# Fitting a minibinder to the loops of a Vibrio beta-prism lectin domain

An exposed, aromatic patch of protein poses a mixed chemical problem. The ring faces offer nonpolar surface to bury, but their polar groups and the surrounding backbone need hydrogen-bond partners once water is displaced. The patch here is formed mostly by loops of a beta-prism lectin domain-containing protein from Vibrio anguillarum.

Target sequence: MFGYTGHSTAYTISVNNSDPLFVRSGAAIDAIGISRNAITGGNGGSFNSPLQLNQVASIDITSGKYWWGGEHVLALEFHLKNGSTVFMGSKHYAFSKKTERLQIPENSRIRNIKAWTAGWLIDGLQFEIVSEQANNDVKGIVHAGYTA

Starting 72-residue minibinder: SPEEEFDRAAERFSRLMRAAGYPPSRDGYNDEGVDRMMAALARQLRGSSPELREALRRLRRAWRAYRRERQQ

A model of the two together, with the target as the first chain:
């Protein structure tokens, strides 16, 4: 019996500028990481084509609730520097949806991805943006989904 | 809109199910799966409160309308 998802564990994924992003998705975002062999989350969905994070200009992150339970990250829409978009997941099966946008300025990069999971889906997701200039100053943090 | 009504009906049903202590389901992540899950819930909830049963009926109507809109 699965009566609760009351506690998701946070995992920090340190990202180098040239790292690919691997995502498993289907009706929601199932897993995320920088290696197929060490991915955070569950085994559902399927792998999307790997995405080079240094090609991403912005990300739309949609979270929401399945109609009887907890909050999950549902979809990621990547807007690439070349003008194209890449969409992962689905917005059709959940309610109370909310979308947050992360901008990645020129001379900035994603330094960390923090993912919350109880081993099924990604429940919460946070991106940390830093300047590539000398100080590595934090330029932005975007969080979507579960916070414990 | 059908999507907005689905959102409201799902939120209400979710609250009532949680309050009654029913566990979440991991099934039903395509259109047919959701239909099967709602039918199974209707059978499971026959003896439940009138409020919960009405919430499920509302949710099922909203789901069908939303599904039809997506399929044209």
């Amino acid at each position: 019996m699965f009566g609760y998802t009351g506690h998701s564990t946070a995992y920090t994924i340190s990202v180098n500028n040239s790292d690919p992003l691997f995502v498993r998705s289907g009706a929601a975002i199932d897993a995320i990481g920088i290696s197929r062999n060490a991915i955070t989350g569950g085994n559902g969905g399927s792998f999307n084509s790997p995405l080079q994070l240094n090609q991403v200009a912005s990300i739309d992150i949609t979270s929401g609730k399945y109609w009887w339970g907890g909050e999950h990250v549902l979809a990621l829409e990547f807007h690439l520097k070349n003008g194209s978009t890449v969409f992962m997941g689905s917005k059709h099966y959940a309610f109370s949806k909310k979308t947050e946008r992360l901008q990645i300025p020129e001379n900035s990069r994603i330094r960390n991805i923090k993912a919350w999971t109880a081993g099924w889906l990604i429940d919460g997701l946070q991106f940390e943006i830093v300047s590539e200039q000398a100080n590595n100053d934090v330029k932005g943090i975007v969080h979507a989904g579960y916070t414990a | 809109s059908p999507e907005e009504e689905f959102d409201r009906a799902a939120e209400r049903f979710s609250r009532l199910m949680r309050a009654a202590g029913y566990p979440p389901s991991r099934d039903g992540y395509n259109d047919e799966g959701v239909d099967r899950m709602m039918a199974a819930l209707a059978r499971q909830l026959r003896g439940s409160s009138p409020e919960l049963r009405e919430a499920l009926r509302r949710l099922r109507r909203a789901w069908r309308a939303y599904r039809r809109e997506r399929q044209q």

All structures and binding outcomes below were computed, and none was measured. Each design added one mutation to the baseline, meaning the best design up to that point.

## Y29L

Predicted binding went up with Y29L. The starting binder had no reliable docked position, but with leucine in the loop between its first two helices, it settled with Leu29 against target Ala27 and Tyr66. A smaller, aliphatic side chain probably fitted there more easily than tyrosine. This became the baseline.

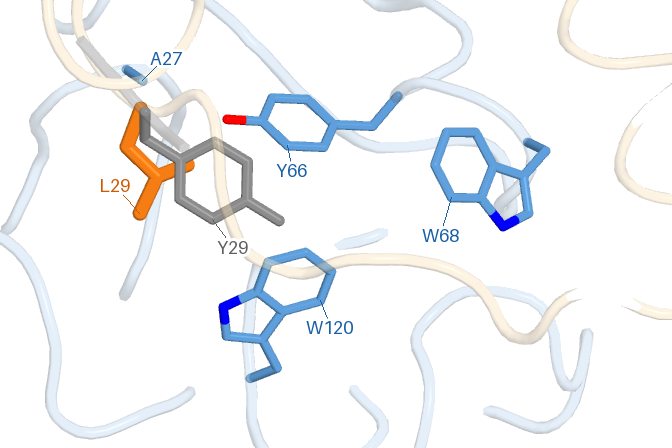
Y29L near target Ala27, Tyr66, Trp68 and Trp120, with the old side chain gray, the new one orange and target residues blue. Only one of the repeated predictions is pictured each time, with dashes for its possible hydrogen bonds; the description keeps to bonds found in a majority of the models.

## P24Y

With P24Y in place, modelled binding fell. Pro24, in the same binder loop, had rested against target Tyr4, Trp68 and Gly69, while the tyrosine variant could not be placed with confidence. The large ring may have been too bulky for this spot.

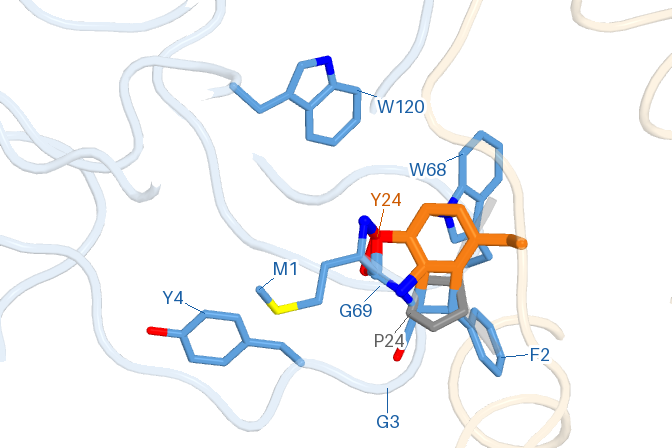
P24Y with target residues including Tyr4, Trp68 and Gly69.

## R70H

Against the baseline, R70H was predicted to make a poorer binder. Arg70, in the binder's third helix, had lain against target His92, and the docking became uncertain without it. Histidine may have lacked the reach to replace it.

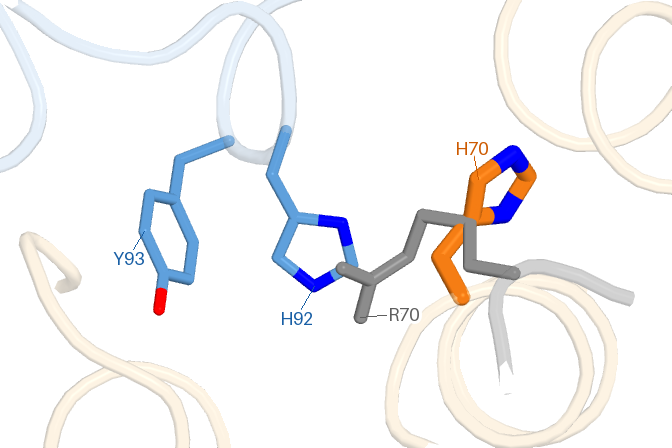
R70H beside target His92 and Tyr93.

## F6L

F6L was expected to leave binding about as it was. Phe6, in the binder's first helix, had packed against target Trp67. Leucine kept no consistent contact, but binder Leu59 now met Trp67, perhaps offsetting the loss. The baseline kept Phe6.

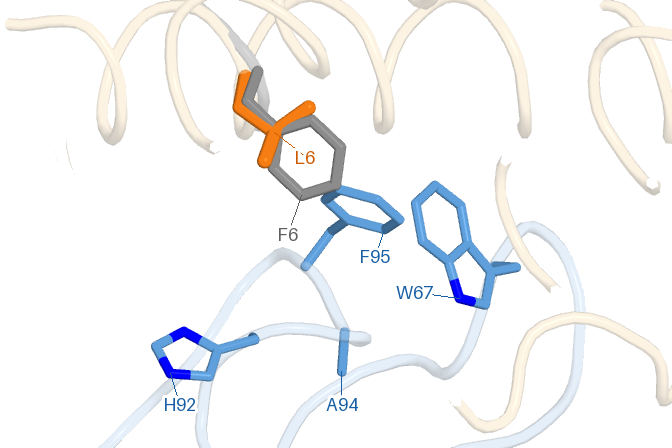
F6L with target Trp67, His92, Ala94 and Phe95.

## L29P

The modelled interface with L29P came out far worse than the baseline's. Leu29 had been touching target Ala27 and Tyr66, and proline left no dependable pose. Its ring projects less far and restricts the backbone, either of which could have undone the fit.

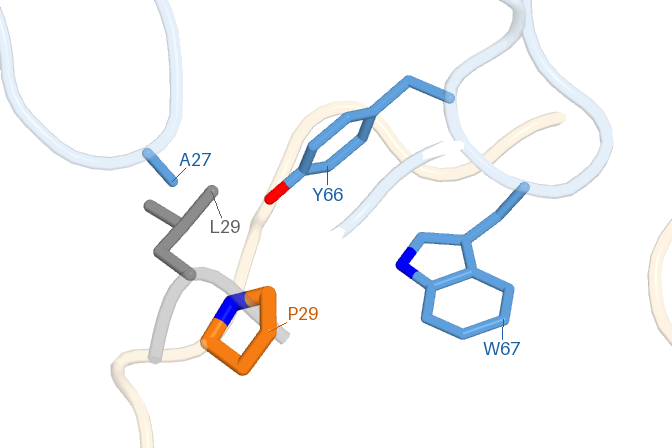
L29P laid onto the earlier design's pose, near target Ala27, Tyr66 and Trp67.

## D27S

Predicted binding went down with D27S. Asp27, in the binder loop, had only grazed target Tyr66 and Trp67, yet the serine variant lost its defined placement. Such faint contacts did not explain the result.

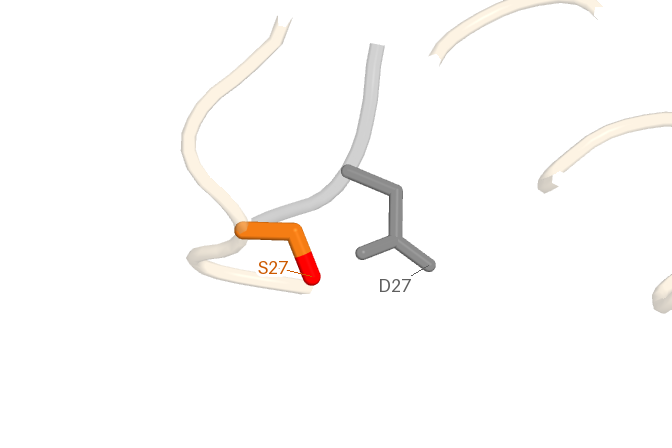
D27S, with no target residue close enough to be drawn.

## R26Q

With R26Q in place, computed binding fell. Binder loop residue Arg26 had packed on target Trp120, and glutamine gave no convincing complex. Arginine's long chain and flat, charged tip suit a tryptophan face, and the shorter, neutral amide was probably a weak substitute.

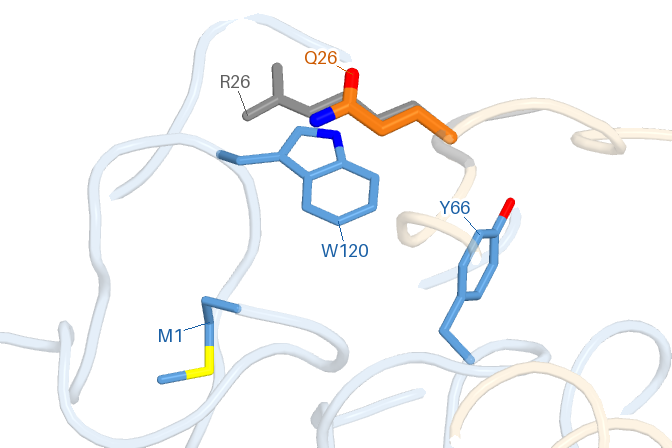
R26Q near target Met1, Tyr66 and Trp120.

## S25M

S25M was predicted to leave the design a poorer binder than the baseline. Ser25 had sat in the binder loop against target Trp68. Methionine offered that ring more nonpolar surface, but the binding geometry became unclear, suggesting that this position needed something else.

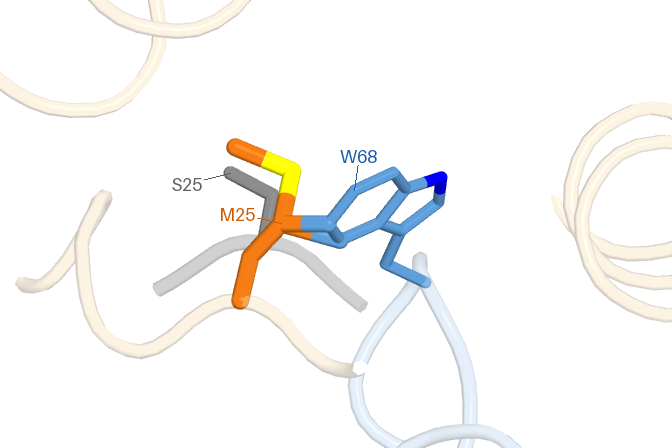
S25M beside target Trp68.

## S25A

S25A was expected to weaken binding. The serine's contact with target Trp68 again gave way to an uncertain pose. Since both a large and a small replacement fared worse, bulk alone was an unlikely cause. The hydroxyl may have helped shape the loop, so Ser25 stayed.

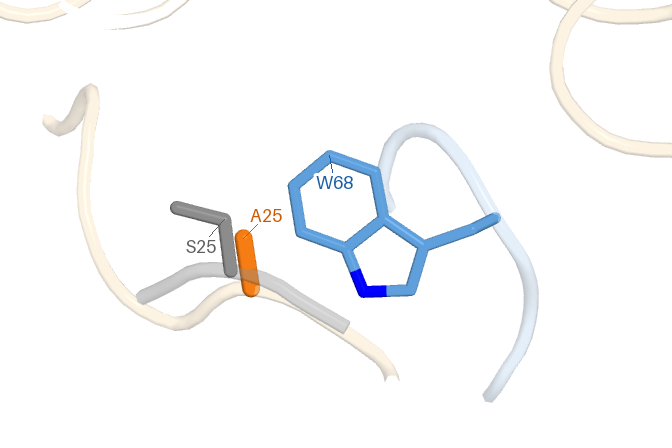
S25A beside target Trp68.

## Y66Q

The predicted interface with Y66Q was far better than the baseline's. The binder's own Tyr66, in its third helix, had packed on target His92, whereas glutamine hydrogen-bonded to that residue's backbone. A flexible amide plausibly suited the exposed loop backbone better than a rigid ring.

The first helix also changed partners. Binder Phe6 moved from target Trp67 to Tyr93, binder Ala10 met Trp67, and binder Asp7 traded a hydrogen bond to the target Ser96 backbone for a salt bridge with Lys97. Binder Ser14 lost its bond to the Trp67 backbone. The gain may have owed much to this reseating, and Y66Q was carried forward.

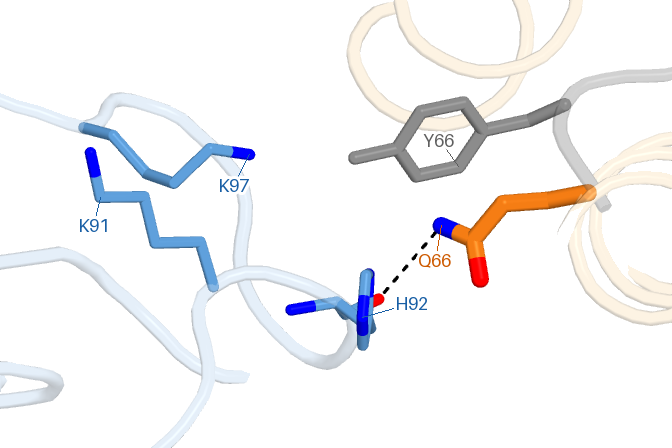
Y66Q with target Lys91, His92 and Lys97.

## F6L on the Gln66 baseline

This time, predicted binding went down sharply with F6L. Phe6 had been packing on target Tyr93, and leucine found no lasting partner. Binder Ala10 and Phe13 came off target Trp67, and the binder Asp31 backbone lost its hydrogen bond to Tyr93. New contacts from binder Ser14 and Arg18 did not compensate. The ring had apparently become important in the new arrangement, so a mutation's earlier neutrality was a poor guide.

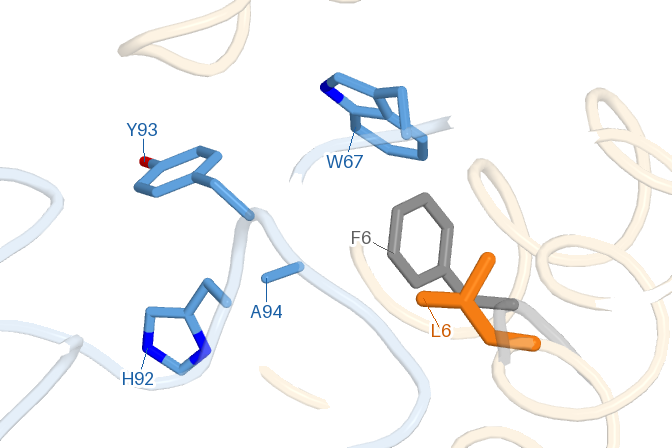
F6L on the Gln66 baseline, with target Trp67, His92, Tyr93 and Ala94.

## F6Y

With F6Y in place, modelled binding rose. Tyrosine preserved the packing on target Tyr93 and added hydrogen bonds to target Trp67 and the Tyr93 backbone. The ring likely held its new hydroxyl where it could link two target loops. Tyr6 joined the baseline.

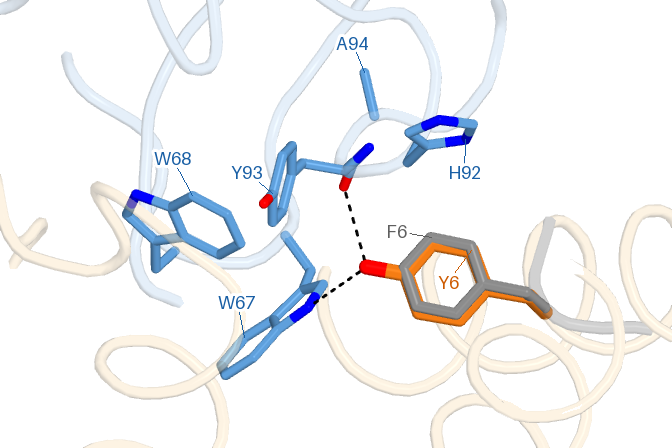
F6Y among target Trp67, Trp68, His92, Tyr93 and Ala94.

## Y6N

Y6N was predicted to make a much poorer binder than the baseline. Asparagine lost the tyrosine's packing and hydrogen bonds, only brushing target Trp67 and His92. Binder Phe13, Ser14 and Asp31 also lost packing, although Ser14 gained a bond to the target Trp67 backbone and binder Trp63 reached that tryptophan. Polarity without the ring's length and surface seemed insufficient.

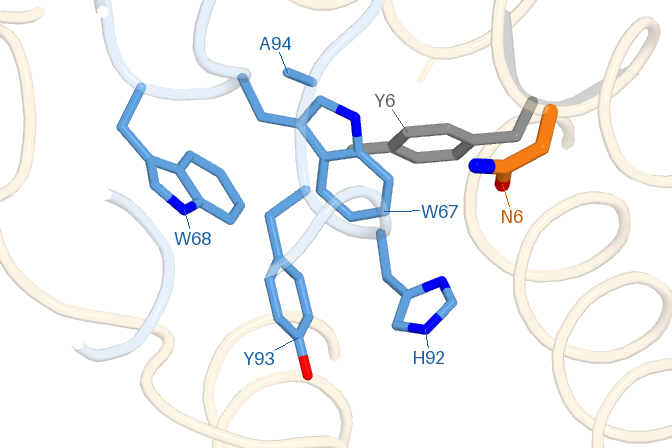
Y6N among target Trp67, Trp68, His92, Tyr93 and Ala94.

## S14I

S14I was expected to weaken binding greatly. Ser14, in the binder's first helix, had fitted against target Trp67 and Phe95, and isoleucine left no trustworthy pose. Although aromatic neighbors might seem to invite a hydrophobic residue, there was probably too little room for a branched one.

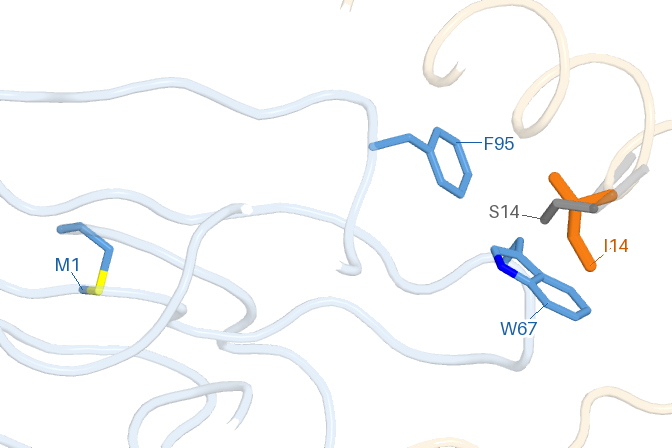
S14I near target Met1, Trp67 and Phe95.

## M37Q

The computed interface with M37Q was far worse than the baseline's. Like methionine, glutamine at this position in the second helix packed on target Trp67 and Trp68, but the hydrogen bond from the binder Asp27 backbone to Trp68 disappeared. Burying an amide against two tryptophans probably cost more in lost hydration than it returned.

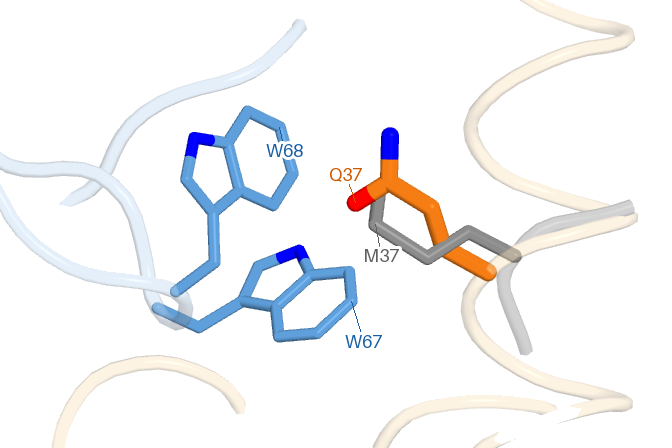
M37Q against target Trp67 and Trp68.

## A10I

Predicted binding went down steeply with A10I. Isoleucine in the first helix still touched target Trp67 and Phe95, as alanine had, but the binder shifted. Binder Tyr6 lost both hydrogen bonds, and binder Ser25 lost a backbone-to-backbone bond with target Trp68. Fresh packing by binder Pro24 and Leu29 did not make up for this. The extra bulk likely acted as a wedge.

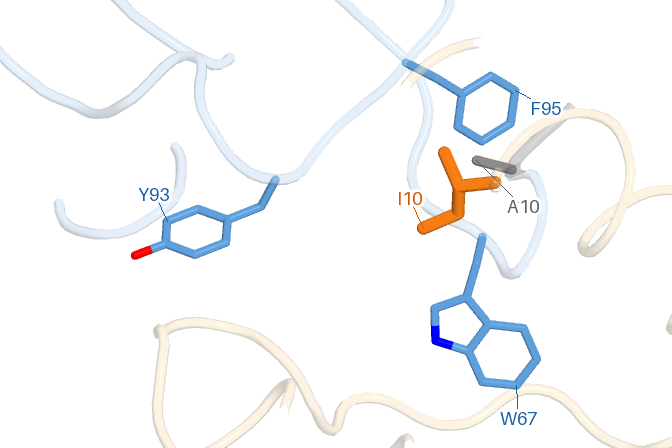
A10I with target Trp67, Tyr93 and Phe95.

## D27P

With D27P in place, modelled binding rose. The backbone hydrogen bond from binder Asp27 to target Trp68 was replaced by proline packing on that tryptophan. Binder Leu29 also gained packing on target Ala27, Tyr66 and Trp68. Proline may have both stiffened the loop and supplied a nonpolar face, neither of which serine had offered. The baseline took on Pro27.

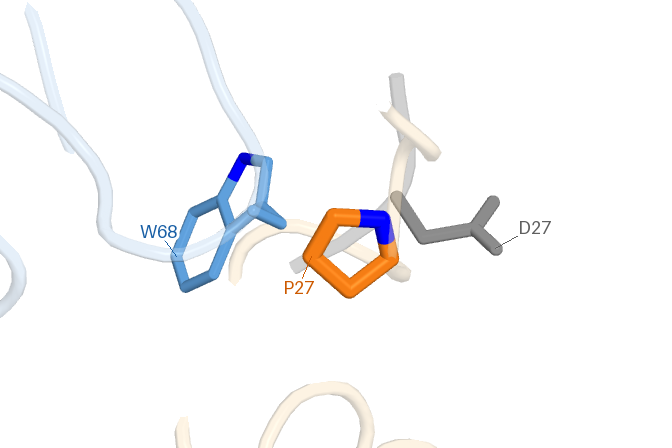
D27P beside target Trp68.

## L29K

Against the baseline, L29K was predicted to make a far poorer binder. Leucine had nestled among target Ala27, Tyr66, Trp68, Trp120 and Leu121, while lysine only skimmed Ala27. Binder Ala10 and Phe13 left target Trp67, and Pro27 left Trp68, with Phe13 and Ser14 finding other contacts. A charged tip was presumably unwelcome in this hydrophobic pocket.

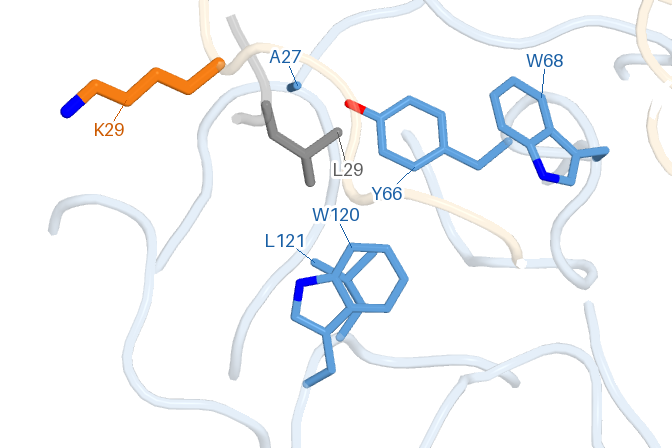
L29K with target Ala27, Tyr66, Trp68, Trp120 and Leu121.

## P24V

P24V was expected to leave binding essentially unchanged. Binder Pro24 had by now been at the fringe of target Trp68, while valine packed on both Trp67 and Trp68. A compact replacement seemed tolerable where tyrosine earlier had not been, but the added contact brought no clear benefit. Pro24 stayed.

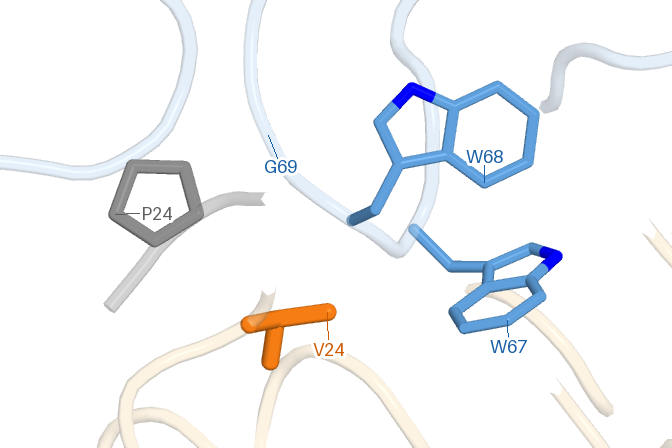
P24V near target Trp67, Trp68 and Gly69.

## The resulting design

The best design combined Y29L, Y66Q, F6Y and D27P. It was predicted to bind far better than the starting sequence, with a confidently modelled interface.

Final sequence: SPEEEYDRAAERFSRLMRAAGYPPSRPGLNDEGVDRMMAALARQLRGSSPELREALRRLRRAWRAQRRERQQ

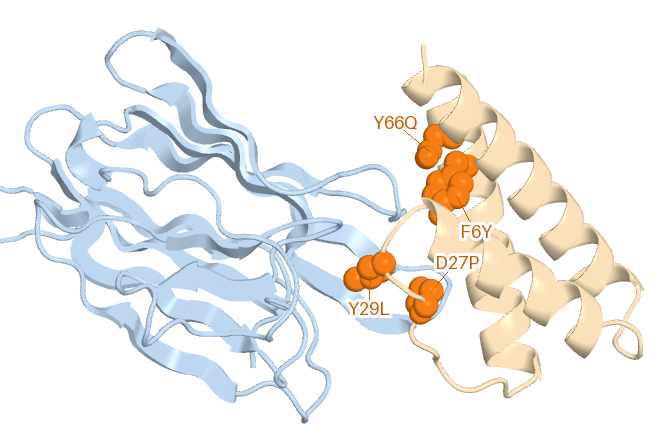
The final complex, with the target pale blue, the binder pale orange and side chains that differ from the start as orange spheres.

## What this target wants from a binder

The predictions favored close, largely nonpolar coverage of target Trp67 and Trp68. In the final model, binder Ala10, Phe13, Ser14, Met37, Met38, Leu41 and Leu59 surrounded Trp67, while Pro27, Leu29, Val34 and Met37 covered Trp68. Among the residues tried, they preferred leucine at binder position 29 for the pocket that includes target Trp120 and Leu121, proline at 27, methionine at 37, and small side chains at 10 and 14, facing target Trp67 and Phe95.

Polar groups were favored where they reached specific partners. Binder Tyr6 combined ring packing on target Tyr93 with hydrogen bonds, and binder Gln66 bonded to the target His92 backbone. Binder Asp7 paired with target Lys97 and binder Asp31 bonded to Tyr93, though neither binder position was varied. The models also favored keeping binder Ser25, along with Arg26 against target Trp120 and Arg70 against target His92, although these were tested only before the interface rearranged.

The changes to avoid, according to the predictions, were extra bulk at binder positions 10 and 14, a large ring at 24, serine at 27, lysine or proline at 29, a polar amide at 37, and loss of the aromatic ring at 6 once it rested on target Tyr93.